# Fitting a nanobody to a DUF4440 domain

How does a binder cover a surface that is oily in some places and charged in others? The site on this bacterial DUF4440 domain-containing protein mixes aromatic and aliphatic side chains with arginines and aspartates. Burying the nonpolar parts can pay well, but polar groups that lose their water need new partners.

Target sequence: MSLAPIGLALLLFSPQPQPQDQAPVPSPRDVASIEAVVAAVYDVISGPKGEPRDWDRFRSLFVPDARLIPVVVGPEGGATVRVLGVEDYILLADRAMAADGFFEREISRKVDRFGKLAHVFSTYESRRDEADLEPFARGINSFQLLDTGDGGWRVVTIYWDAERPDAPIPDAYLPPAAGPSPDRP

Starting nanobody: QVQLVESVGGLVQPGDSLRLSCAASGPNFDAYTIAWFRQVPGKEREFVSHILPKGFTSYADSVEGRFTISRDSAKRTVYLQMNTLAPEDTAAYYCAARLGADPLRIFFLDYLSWGQGTLVTVSS

Here is the predicted structure of the unmutated complex.
């Protein structure tokens, strides 16, 4: 019997869910630990001006229906939130990062874990160039993470706010021994 | 209270230039992110450009290379230089403000303080 009768060949070539229609599989290294998945989020969004980010890697770090939720603060101090899906975030980030380089890294973290959940209060710095002496922004990412077991860790939610003059980052969420000024002999 | 006041817009010809200004009142001007949005009747306000406190800028694809945003801290003013204007740039232009330096805030719901808007018409 021919392996490719018209009917069978059509079934073999029928539209199937494409890889882009399903969540990408993460590299095991990216999701092996709480530390790894948080670091992978920072790494994947970082890059020089004009470099496309690996958004499939980004997608692979999140559960389905994960949320990215910036706090929105007006100049008069009123606040609300904006709830984004992963694809909403990618669209906005890709546009916003095209004009300049963007590098974000963690400078401090606090971790709480119970069972399959973890919360990470991660203090970040953002720079236009990795070599910049001073960041242009700092803030705190509140990560909610899920231990999926065999599949590694995933982000359920990132909820964040940026430092402002009226809301400096408390010393408890800054690197230890950073002190009022660098130790200078 | 924070107030944002746009300059008077105008009627211009295709290919012309126009500069809009947004004067901001309120404390901590240097901590503001100022954005320009524009709106055609019946549509949502559309991101045009923003400038963060330390000079990080972003532009919508439709205006990149033609529009330039800048900040003058001494005058507490943000400018939008619009070059090579085309009929599709016809809209009400709004400045908006928020505190903080997150460059990913390019949607109109990310902003809680708004100017009254100013009309720019590019004749067809």
């Amino acid at each position: 019997m021919s392996l490719a009768p018209i009917g069978l060949a059509l079934l073999l070539f029928s539209p199937q869910p494409q890889p882009q229609d399903q969540a990408p599989v993460p590299s095991p290294r990216d999701v092996a630990s709480i530390e790894a998945v948080v670091a992978a989020v920072y790494d994947v969004i970082s890059g020089p001006k004009g470099e496309p980010r690996d958004w499939d890697r980004f997608r692979s770090l999140f559960v389905p229906d994960a949320r990215l939720i910036p706090v929105v603060v007006g100049p008069e101090g009123g606040a609300t939130v904006r709830v984004l899906g992963v694809e909403d975030y990618i669209l906005l980030a890709d546009r916003a990062m095209a004009a300049d380089g963007f590098f974000e890294r963690e400078i401090s973290r606090k971790v709480d874990r119970f069972g399959k959940l973890a919360h990470v209060f991660s203090t970040y710095e953002s720079r236009r160039d990795e070599a910049d002496l001073e960041p242009f922004a700092r803030g705190i990412n509140s990560f909610q993470l899920l231990d999926t077991g065999d599949g590694g860790w995933r982000v359920v939610t990132i909820y964040w706010d940026a430092e402002r003059p009226d809301a400096p980052i408390p010393d408890a969420y800054l690197p230890p021994a950073a002190g009022p000024s660098p130790d200078r002999p | 209270q924070v107030q944002l006041v746009e300059s008077v817009g105008g009627l211009v010809q295709p290919g012309d230039s126009l500069r809009l200004s947004c004067a901001a009142s309120g404390p901590n001007f240097d901590a503001y992110t100022i954005a320009w949005f524009r709106q055609v009747p019946g549509k949502e306000r559309e991101f045009v450009s923003h400038i963060l406190p330390k000079g990080f800028t972003s532009y919508a694809d439709s205006v990149e290379g033609r529009f330039t945003i800048s900040r003058d801290s001494a005058k507490r003013t943000v400018y939008l230089q619009m070059n090579t204007l085309a009929p599709e740039d016809t809209a009400a232009y709004y400045c908006a403000a928020r505190l903080g330096a997150d460059p990913l805030r390019i949607f109109f719901l990310d902003y809680l303080s708004w100017g009254q808007g100013t009309l720019v018409t590019v004749s067809s």

All structures and outcomes here are computed predictions, and none comes from an assay. Residues are numbered sequentially along each chain, with no antibody numbering scheme. Each design mutates the reference, meaning the best nanobody so far, and is compared with it.

## CDR3 across the target's face

The first design is L99S+P103Y. Binder L99 pairs its backbone with target V73 and rests against P75 and R164, while binder P103 lies on target F102 and F136. The predicted result is a large gain in affinity, and this becomes the reference. S99 keeps the backbone pairing, and Y103 reaches target Y89, F102 and W160, hydrogen bonding to Y89. Filling that aromatic patch plausibly helps, though the two mutations share the credit.

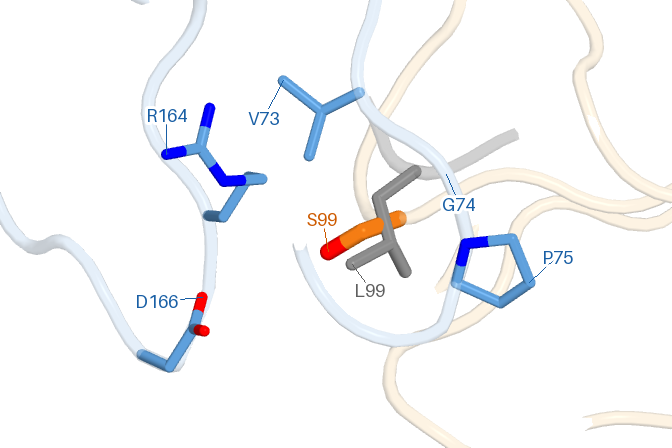
L99S near target V73, P75 and R164, with the old side chain gray, the new one orange and target residues blue. Each close-up shows one of several predicted models, with close polar atoms joined by dashes; the discussion ignores those that don't recur across predictions.

R105I removes a binder arginine that now forms a salt bridge with target D100. This binder should hold the target more avidly than the reference, so the mutation is carried forward. I105 has no steady contact, but binder D102 picks up target W160 and A162, and Y103 trades target Y89 for A96. The benefit may be indirect, through a reseated loop.

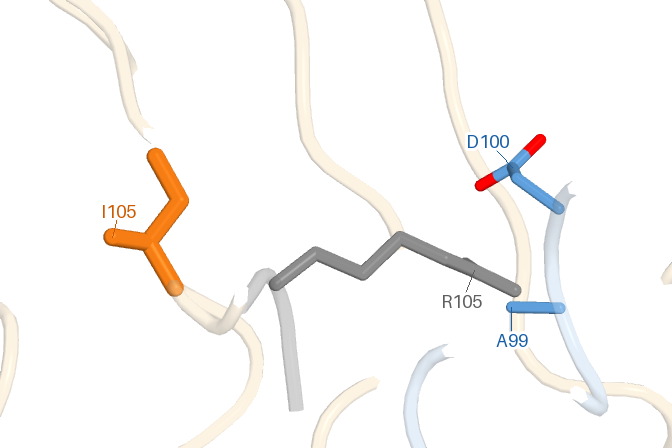
R105I beside target A99 and D100.

Y111Q replaces a binder tyrosine with no steady target contact. On this prediction, binding would be weaker, and Y111 stays. Q111 touches target V72, but binder I106 leaves the helix at target R95 and A96. The tyrosine may help hold CDR3 in shape.

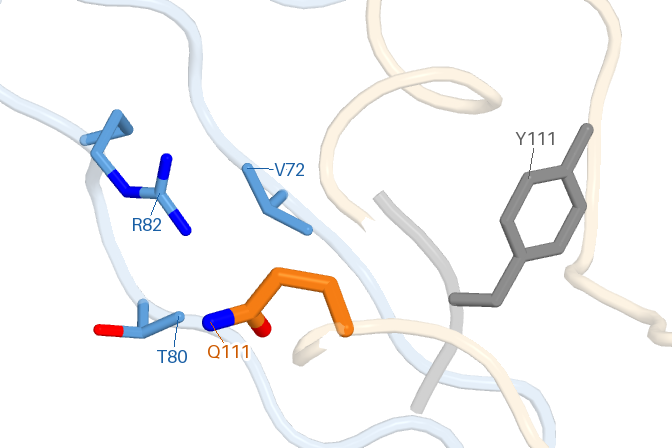
Y111Q with target V72, T80 and R82.

## The edges of the site

In F56I+T57W+A101W, binder F56 starts against target R128 and F136, the T57 backbone bonds to R128, and A101 grazes target F136, A137 and A162. The variant is predicted to be a far weaker binder and is dropped. No reliable pose emerges. Tryptophan may crowd the space around position 101, but any of the three mutations could be responsible.

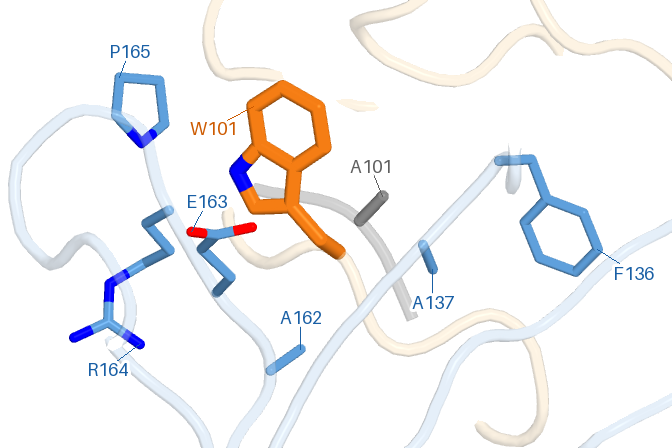
A101W near target F136, A137 and A162.

S113Q lengthens a binder serine that sits against target P75. The variant is expected to bind much less strongly, so S113 remains. The complex cannot be modelled with confidence, which leaves the cause open, although this spot may only have room for a small residue.

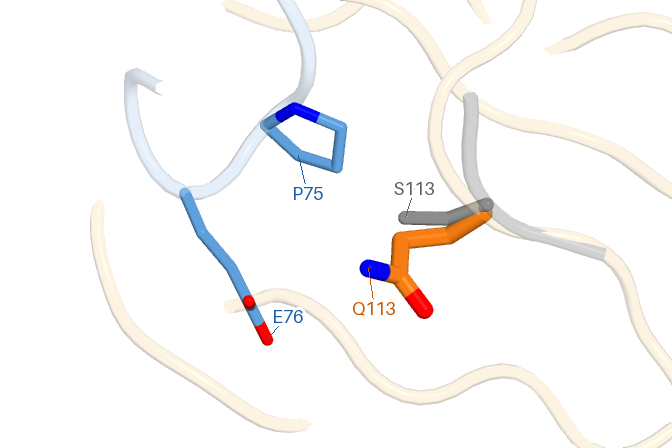
S113Q near target P75 and E76, with the variant laid onto the earlier design's pose.

## Around target W160

Binder D102 hydrogen bonds to target W160 and touches A162, and D102E extends it by one methylene. The prediction is a large loss of affinity, and the reference stands. E102 still bonds to W160, though it leaves A162. Since both charge and hydrogen bond survive, the longer reach probably fits poorly.

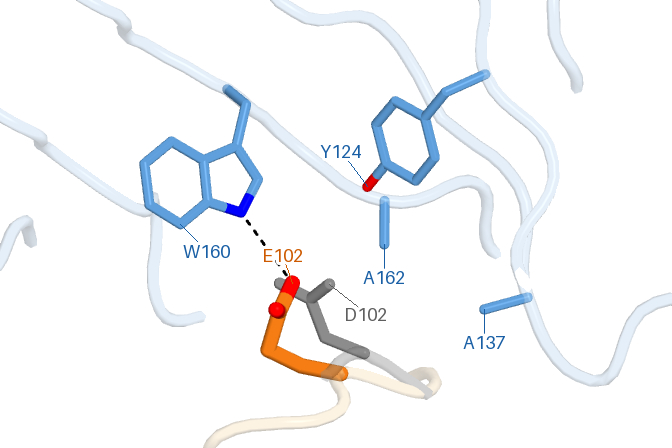
D102E among target Y124, A137, W160 and A162.

D102W+I106F puts aromatic rings in place of that aspartate and of binder I106, which lies on target R95 and A96. This binder should grip far less avidly than the reference and is set aside. W102 touches target P70 and W160 without the hydrogen bond, and F106 keeps only A96. Added nonpolar bulk apparently fails to replace the original fit.

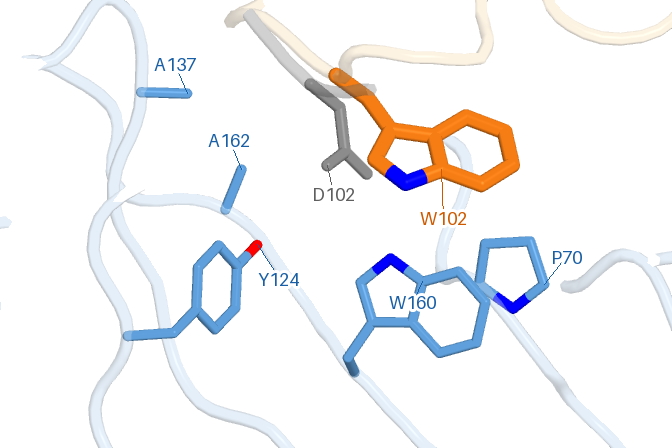
D102W with target P70, W160 and A162.

D102F+F107D exchanges residue types between the binder's W160 partner and F107, which leans on target R82. As modelled, this would make binding much weaker, and neither mutation is kept. There is no dependable pose to inspect. An aspartate near an arginine looks attractive, but any benefit fails to offset the other effects of the exchange.

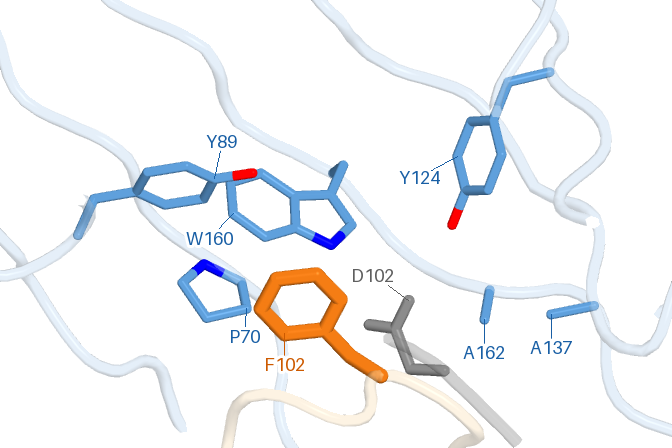
D102F near target Y89, Y124 and W160.

Y59F+D102N removes the hydroxyl from binder Y59, which only brushes target A99, and neutralizes the aspartate at W160. This variant is computed to be a much weaker binder, leaving the reference unchanged. F59 has no steady contact, and N102 touches W160 without bonding to it. Together with D102E, this suggests that position 102 needs both aspartate's length and its carboxylate, although Y59F may contribute.

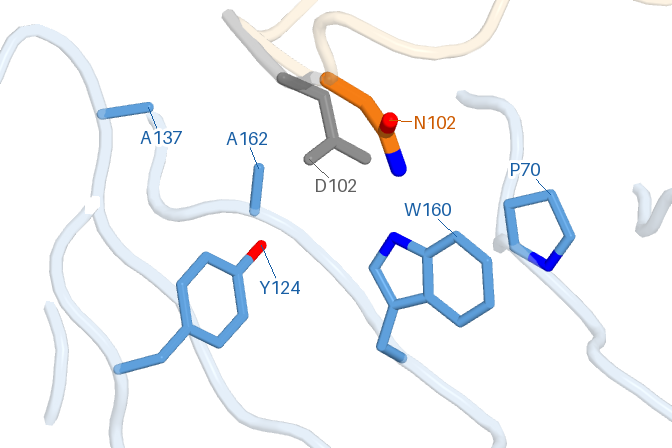
D102N beside target Y124, W160 and A162.

## The aromatic patch and its surroundings

F56Y+G100Y alters binder F56, on target R128 and F136, and binder G100, which barely reaches target R164. The variant is predicted to bind far less strongly and is discarded. Y56 bonds to target D100, while Y100 pairs its backbone with target V73 and touches A162 and R164. However, the pose shifts and binder V2 loses target P75 and E76, so the new contacts seem to come at the expense of the overall fit.

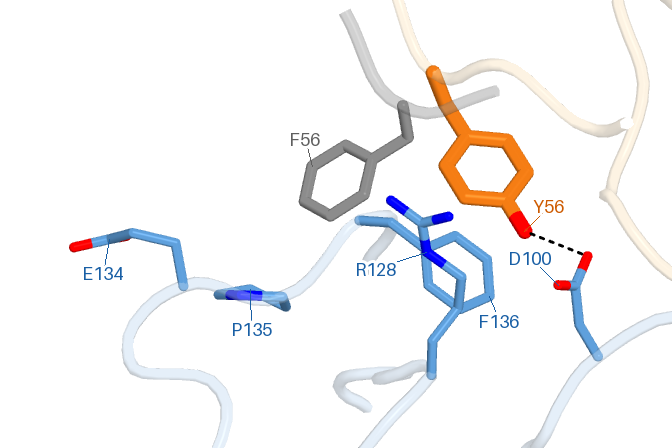
F56Y with target D100, R128 and F136.

Y103H shrinks a binder ring that now touches target A96, M97, F102 and F136. Predicted affinity rises, giving a new reference. H103 hydrogen bonds to target Y89 and lies against Y89 and F102, while binder L104 gains target W160. The smaller polar ring probably restores the Y89 bond while letting its neighbor settle in.

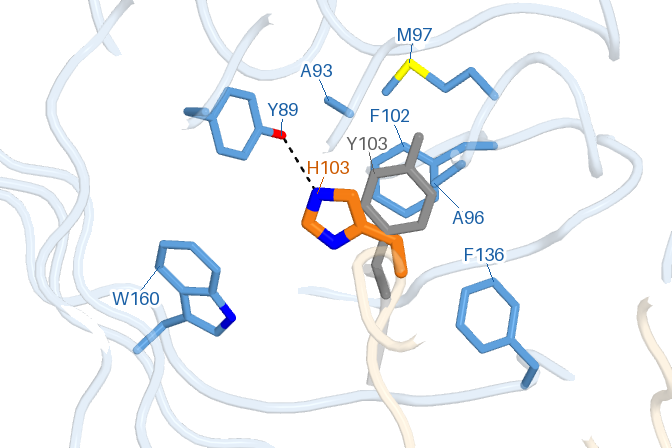
Y103H among target Y89, M97, F102 and F136.

Y32W+L104M+L109W changes binder Y32 on target P75, L104 on target Y89, L92, A93 and W160, and L109 on target R82. This binder should bind about as avidly as the reference, which is retained. W32 keeps P75, M104 trades W160 for A96, and W109 adds L92. Either these positions tolerate such hydrophobic replacements or their effects cancel.

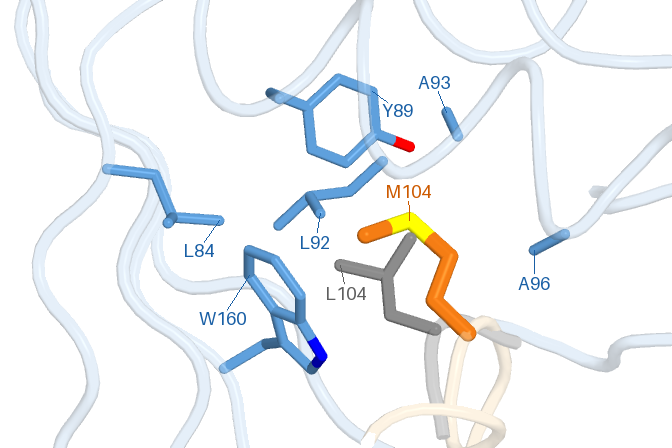
L104M near target Y89, L92, A93 and W160.

In K54W+R98M+A101V, binder K54 initially bonds to the backbone of target P135. Binder R98 skims the target strand around V72, and A101 just meets target F136, A137 and A162. These mutations would weaken predicted binding and are not adopted. W54 lies along target E163 to P165, M98 touches V72 and V101 touches A137. That packing may not repay the lost hydrogen bond, or the separation of binder L104 from target W160 and of I106 from the helix.

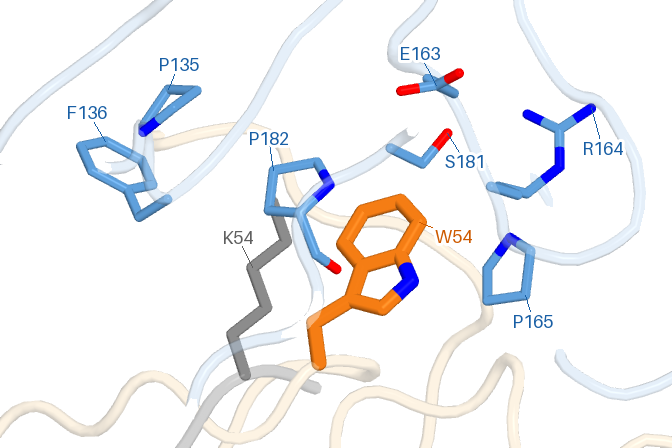
K54W near target P135, E163, R164 and P165.

H103P+I106R+L112F replaces the binder's histidine at target Y89 and F102, its isoleucine on R95 and A96, and its leucine along V72, V73, G74 and T80. The modelled variant is a far weaker binder, so the reference holds. The pose moves, P103 lacks the Y89 bond, R106 finds no steady partner, and F112 meets only target G74 and P75. Proline cannot donate that bond and arginine may be repelled by target R95, but the effects cannot be separated.

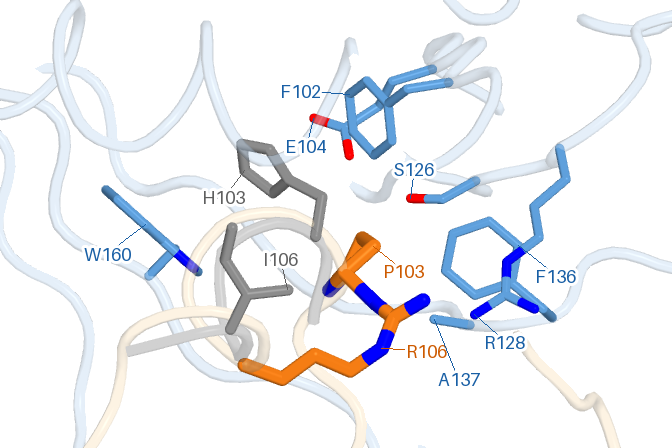
H103P and I106R, with target F102, F136 and W160 among the residues drawn.

## The strands carrying target V72 and R82

Y111I replaces the binder tyrosine that at this stage just grazes target V72. The variant is expected to bind much less strongly, and tyrosine is kept. No trustworthy pose is found. With both a polar and an aliphatic replacement faring worse, the ring likely supports the binder's own loop.

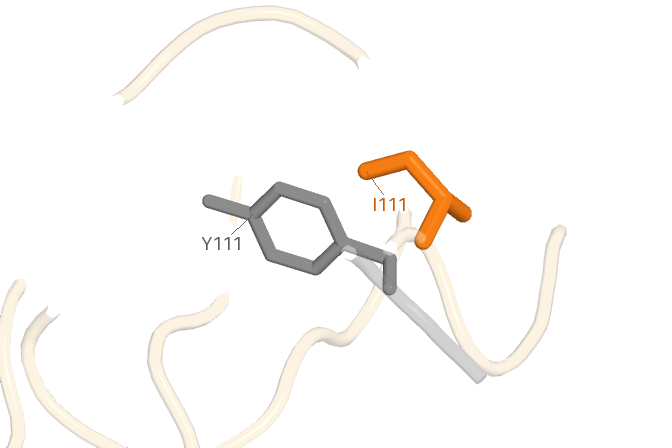
Y111I, with no target residue close enough to be drawn.

Y32L+T57Y+D110F changes binder Y32 on target P75, T57 with its backbone bond to target R128, and D110, which forms a salt bridge with target R82. The outcome is a predicted gain in affinity, and all three enter the reference. L32 and Y57 preserve the earlier contacts. F110 packs against target P70, R82 and L92, and the backbone of binder L109 now bonds to R82. Covering this nonpolar patch may be worth more than the salt bridge, though D110F is not tested alone.

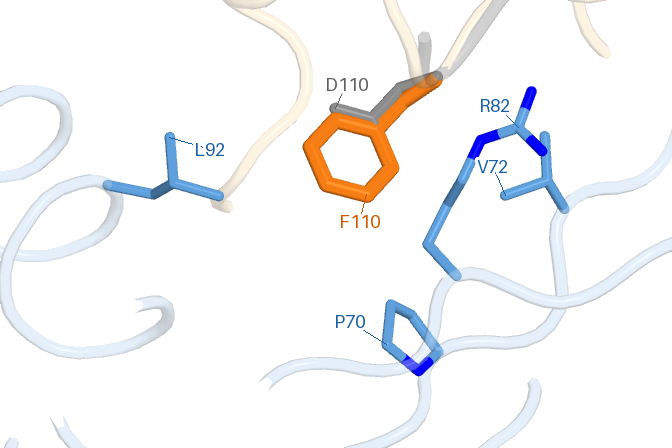
D110F among target P70, V72, R82 and L92.

L32M+L52I+L112H alters binder L32 on target P75, L52 on target F136, and L112 along target V72 to G74 and T80. This binder should bind less avidly than the reference and is not kept. M32 and I52 retain their partners, but H112 touches only G74. A polar ring probably covers the valine-rich strand less well than leucine, although the other mutations may matter too.

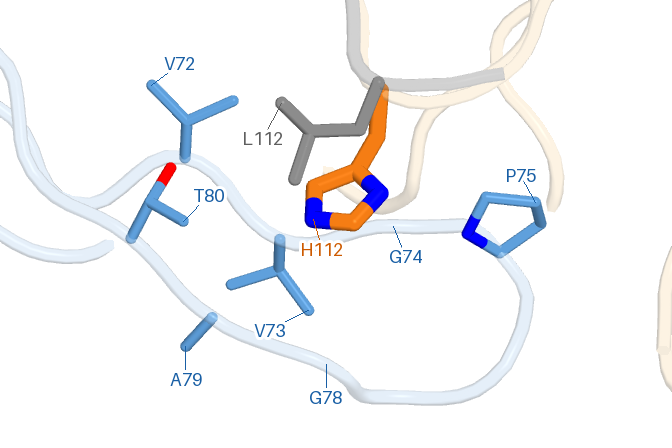
L112H beside target V72, V73, G74 and T80.

## The complete interface

The best design carries Y32L+T57Y+L99S+P103H+R105I+D110F. It is predicted to bind far better than the starting nanobody, and its interface is modelled with confidence.

Final sequence: QVQLVESVGGLVQPGDSLRLSCAASGPNFDALTIAWFRQVPGKEREFVSHILPKGFYSYADSVEGRFTISRDSAKRTVYLQMNTLAPEDTAAYYCAARSGADHLIIFFLFYLSWGQGTLVTVSS

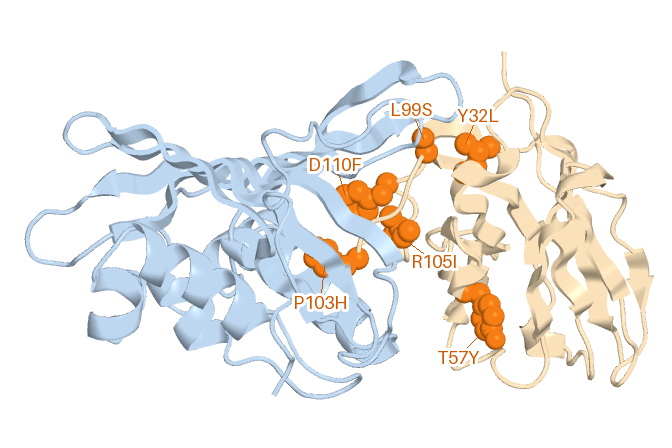
The final complex, with the target pale blue, the binder pale orange and side chains that differ from the start as orange spheres.

The predictions favor a CDR3 with precise polar contacts set among hydrophobic ones. Aspartate at binder position 102 bonds to target W160, and histidine at 103 bonds to Y89. Nonpolar binder residues L104, I106 and F107 cover the target helix from Y89 to A96, and F110 spans P70, R82 and L92. Along the target strand, binder S99 supplies a backbone pairing and L112 a fitting aliphatic side chain. At the edges, binder V2, L32 and a small S113 meet target P75, while L52 and F56 cover F136.

The modelled results argue against replacing binder D102 or Y111, lengthening S113, or adding bulk that displaces the pose. They also discourage preserving salt bridges for their own sake, since those to target D100 and R82 both disappear in designs predicted to bind better.